User: The target is a TIGR02453 family protein from Actinomycetes.

Target sequence: MSFEGFPVAALDFYDDLEMDNTKSFWEANKAVHAESVAAPMKALATLVEPEFGSMKVFRPYRDVRFAKDKTPYKTHQGAFVGVAPATGWYVELSARGVRTGAGFYDADAARLAAFRDAIVDDRTGQQLRRILAKIERAGFEVSGDQLKTAPRGYDKEHHRIGLLRHKQLFAGRLIGFEPVIHTASVGDVIRDDWRTLKPLVDWLARLDPA

Starting minibinder: MTDLQKKIKRYLYSQLGDYDKALKYIKEFKKLPEEEFKKEMKKVFEKYGIEADFDSEEFLRMR

Predicted complex (target, then binder):
């Protein structure tokens, strides 16, 4: 039950999967994934729940119907604590190590419109800009899929046009494969990162008035 | 990947800060016999000014 970090075997699993992303590799190695990836993520879920809420550990399968890359398995293990539709905290394990983040994913049209209207408003739009600036100074990178042009119905010359183009808004950082990730202490690092990201999560969560 | 290849990749990544580049070099040479693989990776390390002795006990104990 206690979270003790991610074993080196988890990194080795994803290194090997990247070289042989096949059903046969997966079937031969799924016990390693269960023990070294899934179990630590479930233990992390228990650790974070009192402060942040219920964490969902994502499925390992890729949807390849519309992808150029037809490999069947994700080369990462993601997990997400949701506090509003498509909004919350994120943690990920892969061959690159551990990554933390928070954001706004897969928003339906109504939430995306609310997001953009809040950006247009000077008070809430300035709040977001300040939040993101503080998060960037703390070492997080702001990202997310964007439109190439202004969203329909919005001024392409708006002061915050760069934010308006976002279809997703994510702030994250790479803890990497520093020795701490193999210890219980990475649970403290993850929670500190999530606390730093809380103003962004709160700003996004207020877009859901119901 | 062999254990040595994983160690070399992780070290190269840590020195470059560029995971995709490190992975690309590993993929380019991964099918070579081990001594030839080391030789090619030493050239890559020299290109970027990175010092490492892949045969040293210190390096082999990484991770």
């Amino acid at each position: 039950m206690s979270f003790e970090g991610f074993p080196v075997a988890a990194l080795d699993f994803y290194d090997d999967l990247e070289m042989d992303n096949t059903k046969s590799f997966w079937e031969a190695n799924k016990a390693v994934h269960a023990e070294s990836v899934a179990a630590p993520m479930k233990a992390l879920a228990t650790l974070v729940e009192p402060e942040f809420g219920s964490m969902k550990v994502f499925r390992p399968y890729r949807d390849v119907r519309f992808a150029k890359d037809k490999t069947p398995y994700k080369t990462h293990q993601g997990a997400f604590v949701g506090v509003a539709p498509a909004t919350g905290w994120y943690v990920e394990l892969s061959a690159r190590g551990v990554r933390t983040g928070a954001g706004f994913y897969d928003a339906d049209a109504a939430r995306l419109a609310a997001f953009r209207d809040a950006i247009v408003d000077d008070r809430t739009g300035q709040q977001l800009r300040r939040i993101l600036a503080k998060i960037e100074r703390a070492g997080f990178e702001v990202s997310g899929d964007q439109l190439k042009t202004a969203p329909r119905g919005y001024d392409k010359e708006h002061h915050r046009i760069g934010l308006l183009r976002h279809k997703q808004l994510f702030a994250g950082r790479l803890i990497g494969f520093e020795p701490v990730i193999h210890t219980a202490s990475v649970g403290d690092v993850i929670r500190d990162d999530w606390r730093t990201l809380k103003p962004l999560v709160d700003w996004l969560a207020r877009l859901d008035p119901a | 990947m062999t254990d040595l290849q994983k160690k070399i990749k992780r070290y190269l990544y840590s020195q470059l800060g560029d995971y995709d580049k490190a992975l690309k070099y590993i993929k380019e040479f991964k099918k070579l016999p081990e001594e030839e693989f080391k030789k090619e990776m030493k050239k890559v390390f020299e290109k970027y000014g990175i010092e490492a002795d892949f045969d040293s006990e210190e390096f082999l104990r990484m991770r």

Reply: All structures and binding changes here come from a model's predictions of each variant's interface, not from measurement.

User: What does Y19S do to the starting binder?

Reply: Y19S is computed to be unfavorable. Tyr19, in the binder's second helix, hydrogen-bonds to target Glu18 and rests against Glu18, Ala95 and Arg96. Serine is probably too short to span that patch, and no reliable binding pose emerges. The starting design remains the reference.

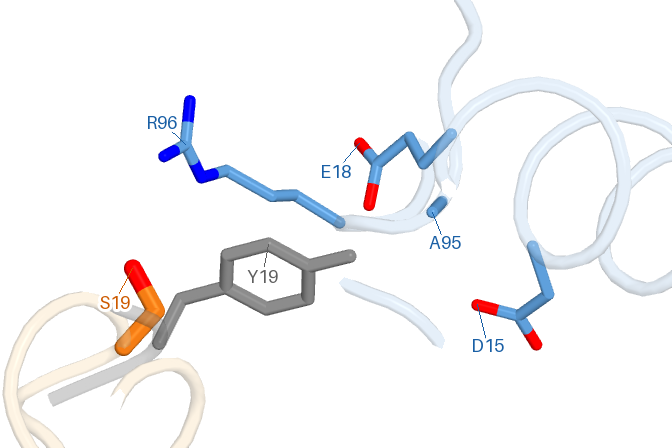
Y19S overlaid on the reference pose, with the old side chain gray, the new one orange, and target Asp15, Glu18, Ala95 and Arg96 blue. Throughout, dashed lines are the polar contacts of just the one model drawn; the text goes by what most predictions agree on, which may be fewer bonds.

User: What about K9Q, Y19F and L23F together?

Reply: This design underperforms in silico and is dropped. It removes the charge pairing binder Lys9 with target Asp15 and the hydroxyl bonding to target Glu18, while enlarging binder residue 23. Its placement is uncertain, and no single swap can be blamed.

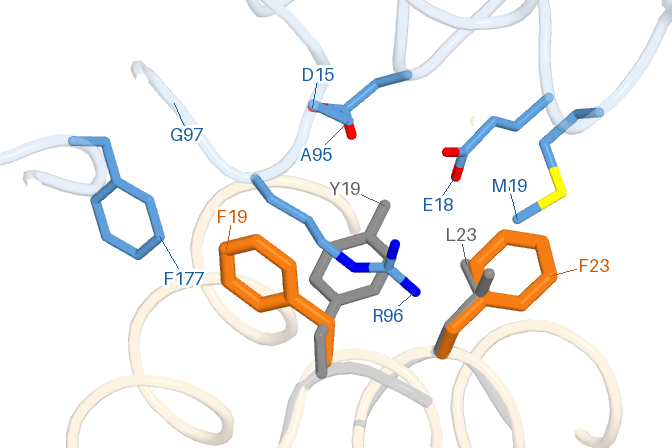
Y19F and L23F overlaid on the reference pose near target Glu18, Met19, Ala95 and Arg96.

User: And K30H?

Reply: The predicted effect is positive, so K30H enters the reference. Both side chains lean on target Met19 from a binder loop, and uncharged histidine may suit methionine better. Elsewhere, binder Lys9 gains a salt bridge to target Glu18, which could also help.

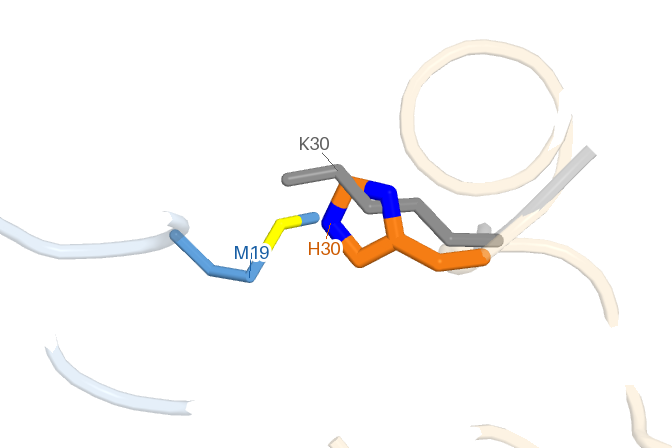
K30H beside target Met19.

User: How does K9R fare?

Reply: It is expected to give a weaker binder, so lysine stays. From the binder's first helix, Lys9 forms salt bridges with target Asp15 and Glu18. Arginine keeps only the Asp15 pairing, although binder Leu23 now meets Glu18. With charge unchanged, shape seems to matter.

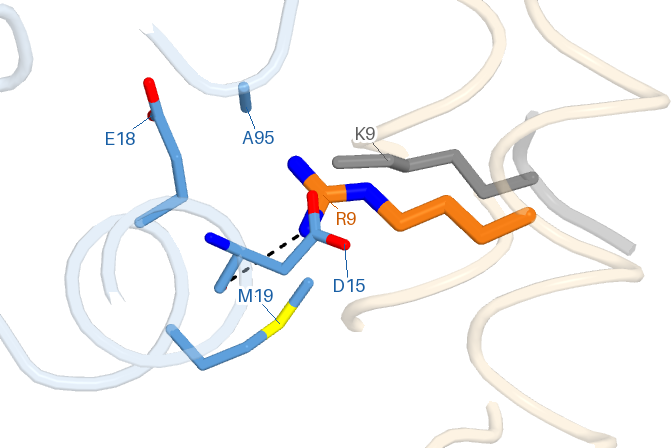
K9R near target Asp15, Glu18, Met19 and Ala95.

User: What happens with M1R, R10F and H30F?

Reply: The predicted effect is strongly negative, and none is kept. In the reference, binder Met1 and His30 touch target Met19, while binder Arg10 pairs with target Asp12 and Asp15. The variant cannot be placed reliably. Losing those salt bridges is a plausible cause, but the swaps are not separated.

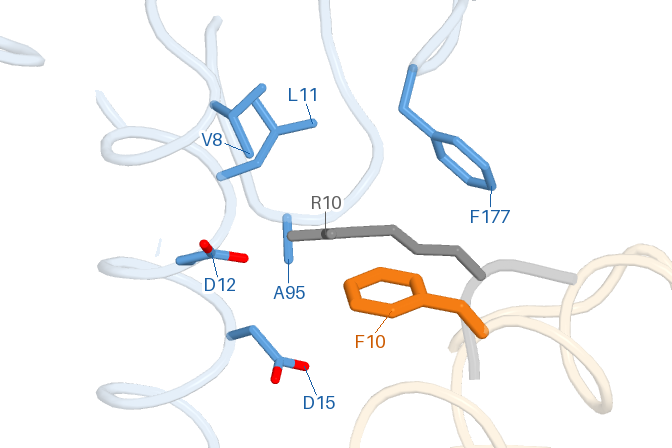
R10F among target Leu11, Asp12, Asp15 and Phe177.

User: What does R63F do?

Reply: R63F outperforms the reference in silico and is carried forward. The binder's terminal arginine only grazes target Val8 and His182, whereas phenylalanine settles against Phe177 in a target loop, as does binder Ser14. Contact between aromatic rings likely explains the gain.

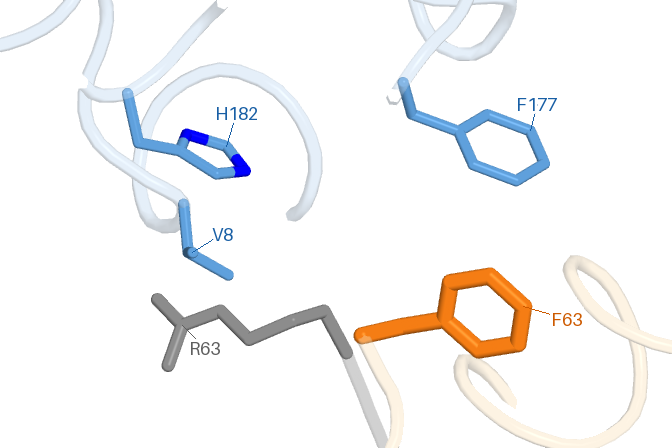
R63F with target Val8, Phe177 and His182.

User: How about L23Y?

Reply: Predicted binding is about the same, so leucine stays. Leu23, in the binder's second helix, just brushes target Glu18 and Met19. Tyrosine lies against both and hydrogen-bonds to the Glu18 backbone, yet these added contacts bring no clear benefit.

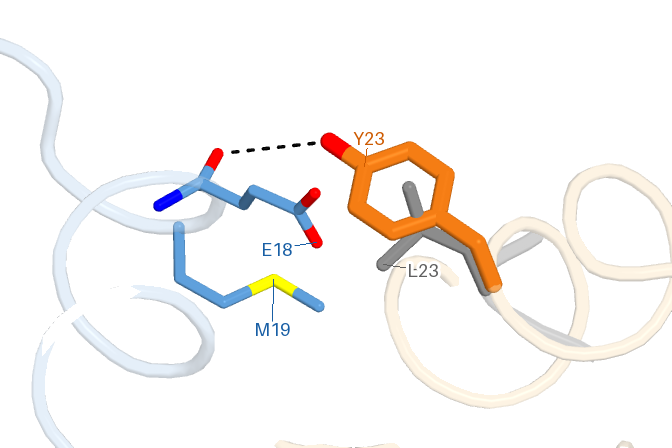
L23Y beside target Glu18 and Met19.

User: And L23K?

Reply: L23K is computed to be roughly neutral and is not adopted. Lysine reaches target Glu18 without forming a salt bridge, and binder Ser14 slips off target Phe177. Position 23 appears tolerant.

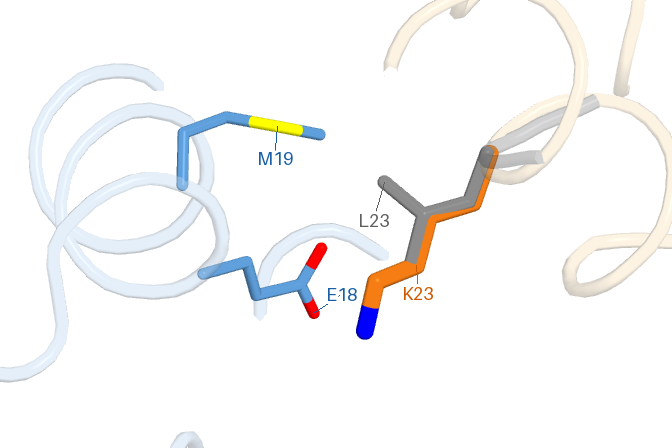
L23K beside target Glu18 and Met19.

User: What comes of Y19H?

Reply: This design is expected to be a stronger binder and becomes the reference. Histidine preserves tyrosine's hydrogen bond to target Glu18 and its packing against Glu18, Ala95 and Arg96. Binder Lys9 trades its Glu18 salt bridge for a hydrogen bond to the target's Ala95 backbone, binder Leu23 meets Glu18, and binder Ser14 loosens from target Phe177. Perhaps the smaller polar ring lets its neighbors fit better.

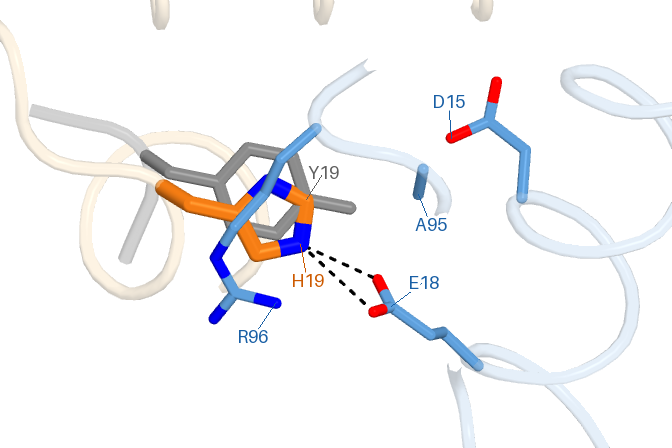
Y19H near target Asp15, Glu18, Ala95 and Arg96.

User: What is the effect of R10L?

Reply: R10L is computed to be highly unfavorable, so arginine stays. From the binder's first helix, Arg10 pairs with target Asp12 and Asp15 while lying against Leu11 and Phe177. Leucine yields no dependable pose, suggesting that a nonpolar chain cannot replace the charge beside those acids.

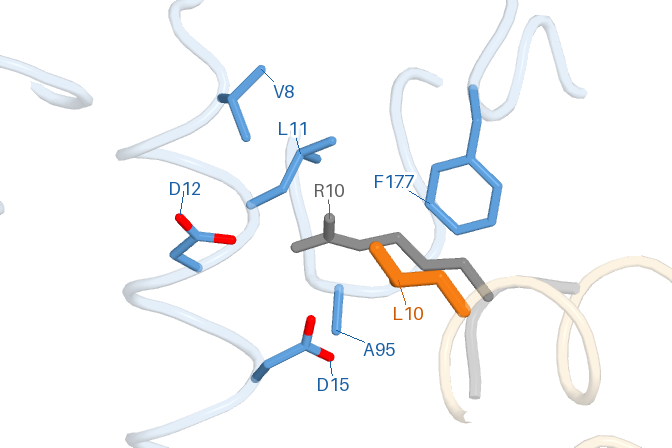
R10L overlaid on the reference pose near target Leu11, Asp12, Asp15 and Phe177.

User: And F63M?

Reply: It underperforms in silico, and binder Phe63 remains. Methionine still touches target Phe177, but a flexible chain probably matches that ring less well than another ring does.

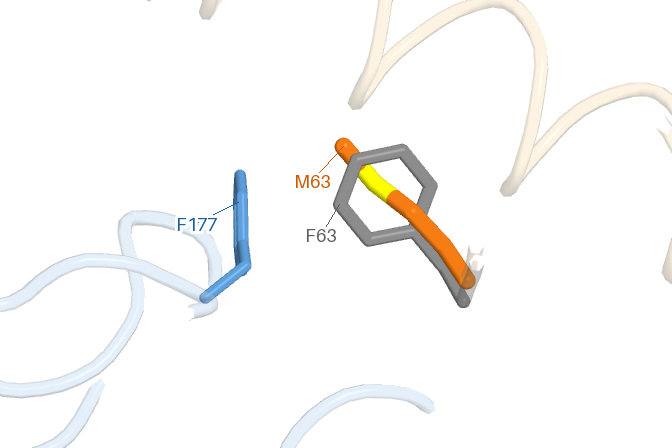
F63M beside target Phe177.

User: How does K9F compare?

Reply: A much weaker binder is expected, leaving the reference unchanged. Phenylalanine can supply neither lysine's salt bridge to target Asp15 nor its hydrogen bond to the Ala95 backbone. That may be why the model finds no convincing arrangement.

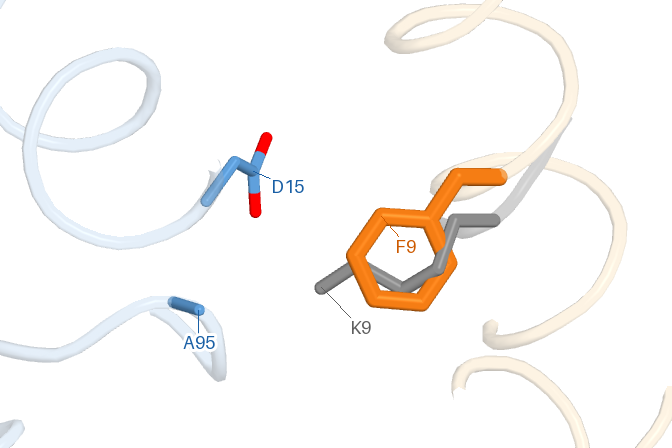
K9F near target Asp15 and Ala95.

User: What about Y13W?

Reply: Its predicted effect is strongly negative, so it is discarded. Tyr13, in the binder's first helix, sits against target Arg96 and Phe177. Tryptophan keeps both and adds Leu174. However, binder His19 leaves target Glu18 and hydrogen-bonds to Arg96, while binder Lys9 switches from target Ala95 to Glu18. The bulkier ring seems to disturb the neighboring polar network.

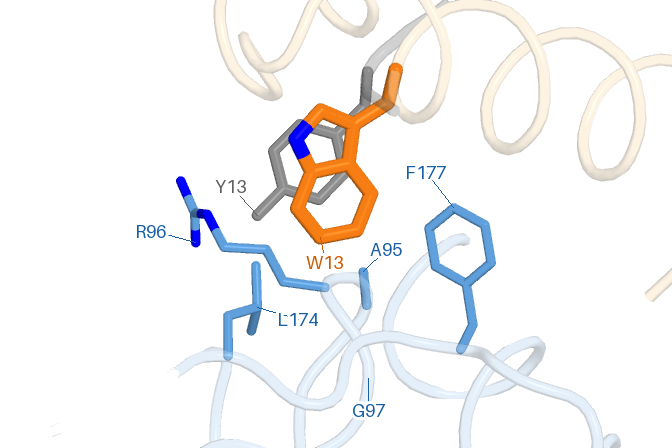
Y13W among target Ala95, Arg96, Leu174 and Phe177.

User: What do D3N, S14T and M62L do together?

Reply: The combination is computed to be favorable, and all three join the reference. Binder Asp3 sits in a loop near target Asp12, so neutral asparagine may relieve repulsion, though it makes no lasting contact. Binder residue 14 only skims target Phe177 before and after, and residue 62 has no stable target partner in either form. No swap can be credited alone.

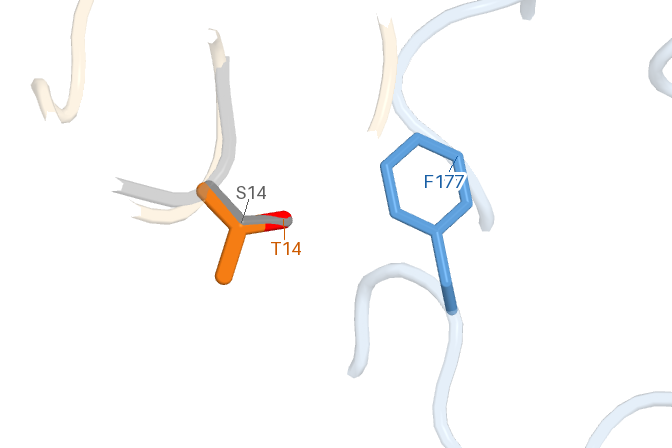
S14T beside target Phe177.

User: What about K6N, R10F and H30L?

Reply: This design underperforms badly in silico and is set aside. It removes the charges linking binder Lys6 to target Asp16 and binder Arg10 to target Asp12 and Asp15, and replaces the histidine on target Met19. No trustworthy pose results, plausibly from the lost charge pairing, though the individual effects are unknown.

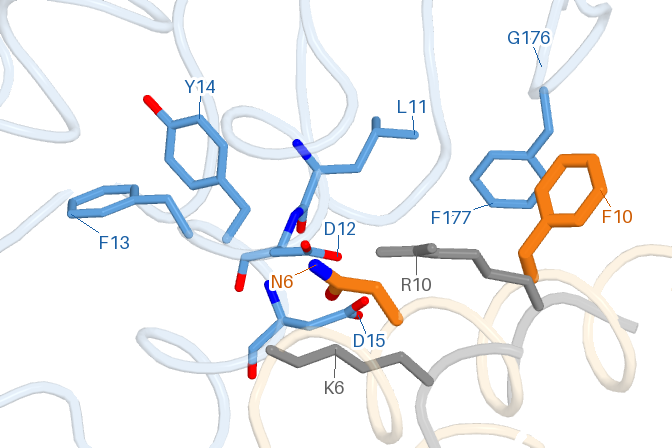
R10F and K6N overlaid on the reference pose near target Leu11, Asp12, Asp15 and Phe177.

User: And Y13D, K27T and H30R?

Reply: Together they are computed to be very unfavorable, and the reference stands. Binder Asp13 keeps target Phe177 but loses Arg96. Binder Thr27 scarcely reaches target Met19, where lysine rested, while binder Arg30 maintains its contact. Also gone are binder Met1's backbone hydrogen bond to target Asp16, binder Asp20's salt bridge to target Arg96, and binder Leu23's contact with target Glu18. This broad loosening cannot be traced to one swap.

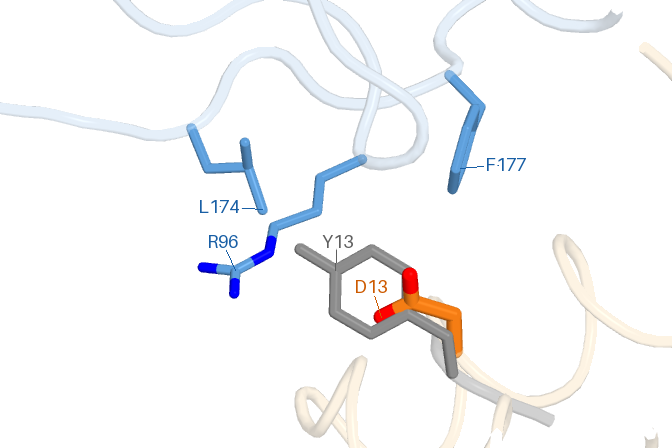
Y13D near target Arg96, Leu174 and Phe177.

User: Which design is best overall, and what does this target want?

Reply: The best carries D3N, S14T, Y19H, K30H, M62L and R63F. It has a confidently modelled interface and is expected to be a far stronger binder than the start.

Final sequence: MTNLQKKIKRYLYTQLGDHDKALKYIKEFHKLPEEEFKKEMKKVFEKYGIEADFDSEEFLRLF

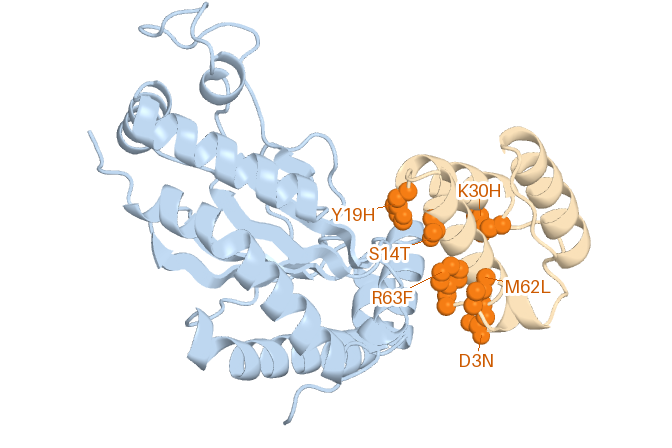
The final complex, with the target pale blue, the binder pale orange and side chains that differ from the start as orange spheres.

The predictions favor positive side chains facing the target's acidic helix: binder Lys6 at Asp16, Lys9 at Asp15, and Arg10 at Asp12 and Asp15. Position 9 prefers lysine even over arginine.

Around the target's loops, they favor rings of suitable size. Binder Tyr13 and Phe63 meet target Phe177, while binder His19 covers target Ala95 and Arg96 and hydrogen-bonds to Glu18. Binder Asp20 pairs with target Arg96, and binder Met1, Lys27 and His30 gather around target Met19, with histidine preferred to lysine at 30. Binder position 23 accepts leucine, tyrosine or lysine.

The predictions argue against nonpolar replacements at binder positions 9 and 10, serine at 19, tryptophan at 13 and methionine at 63. They favor matching charge and shape over simply adding contacts.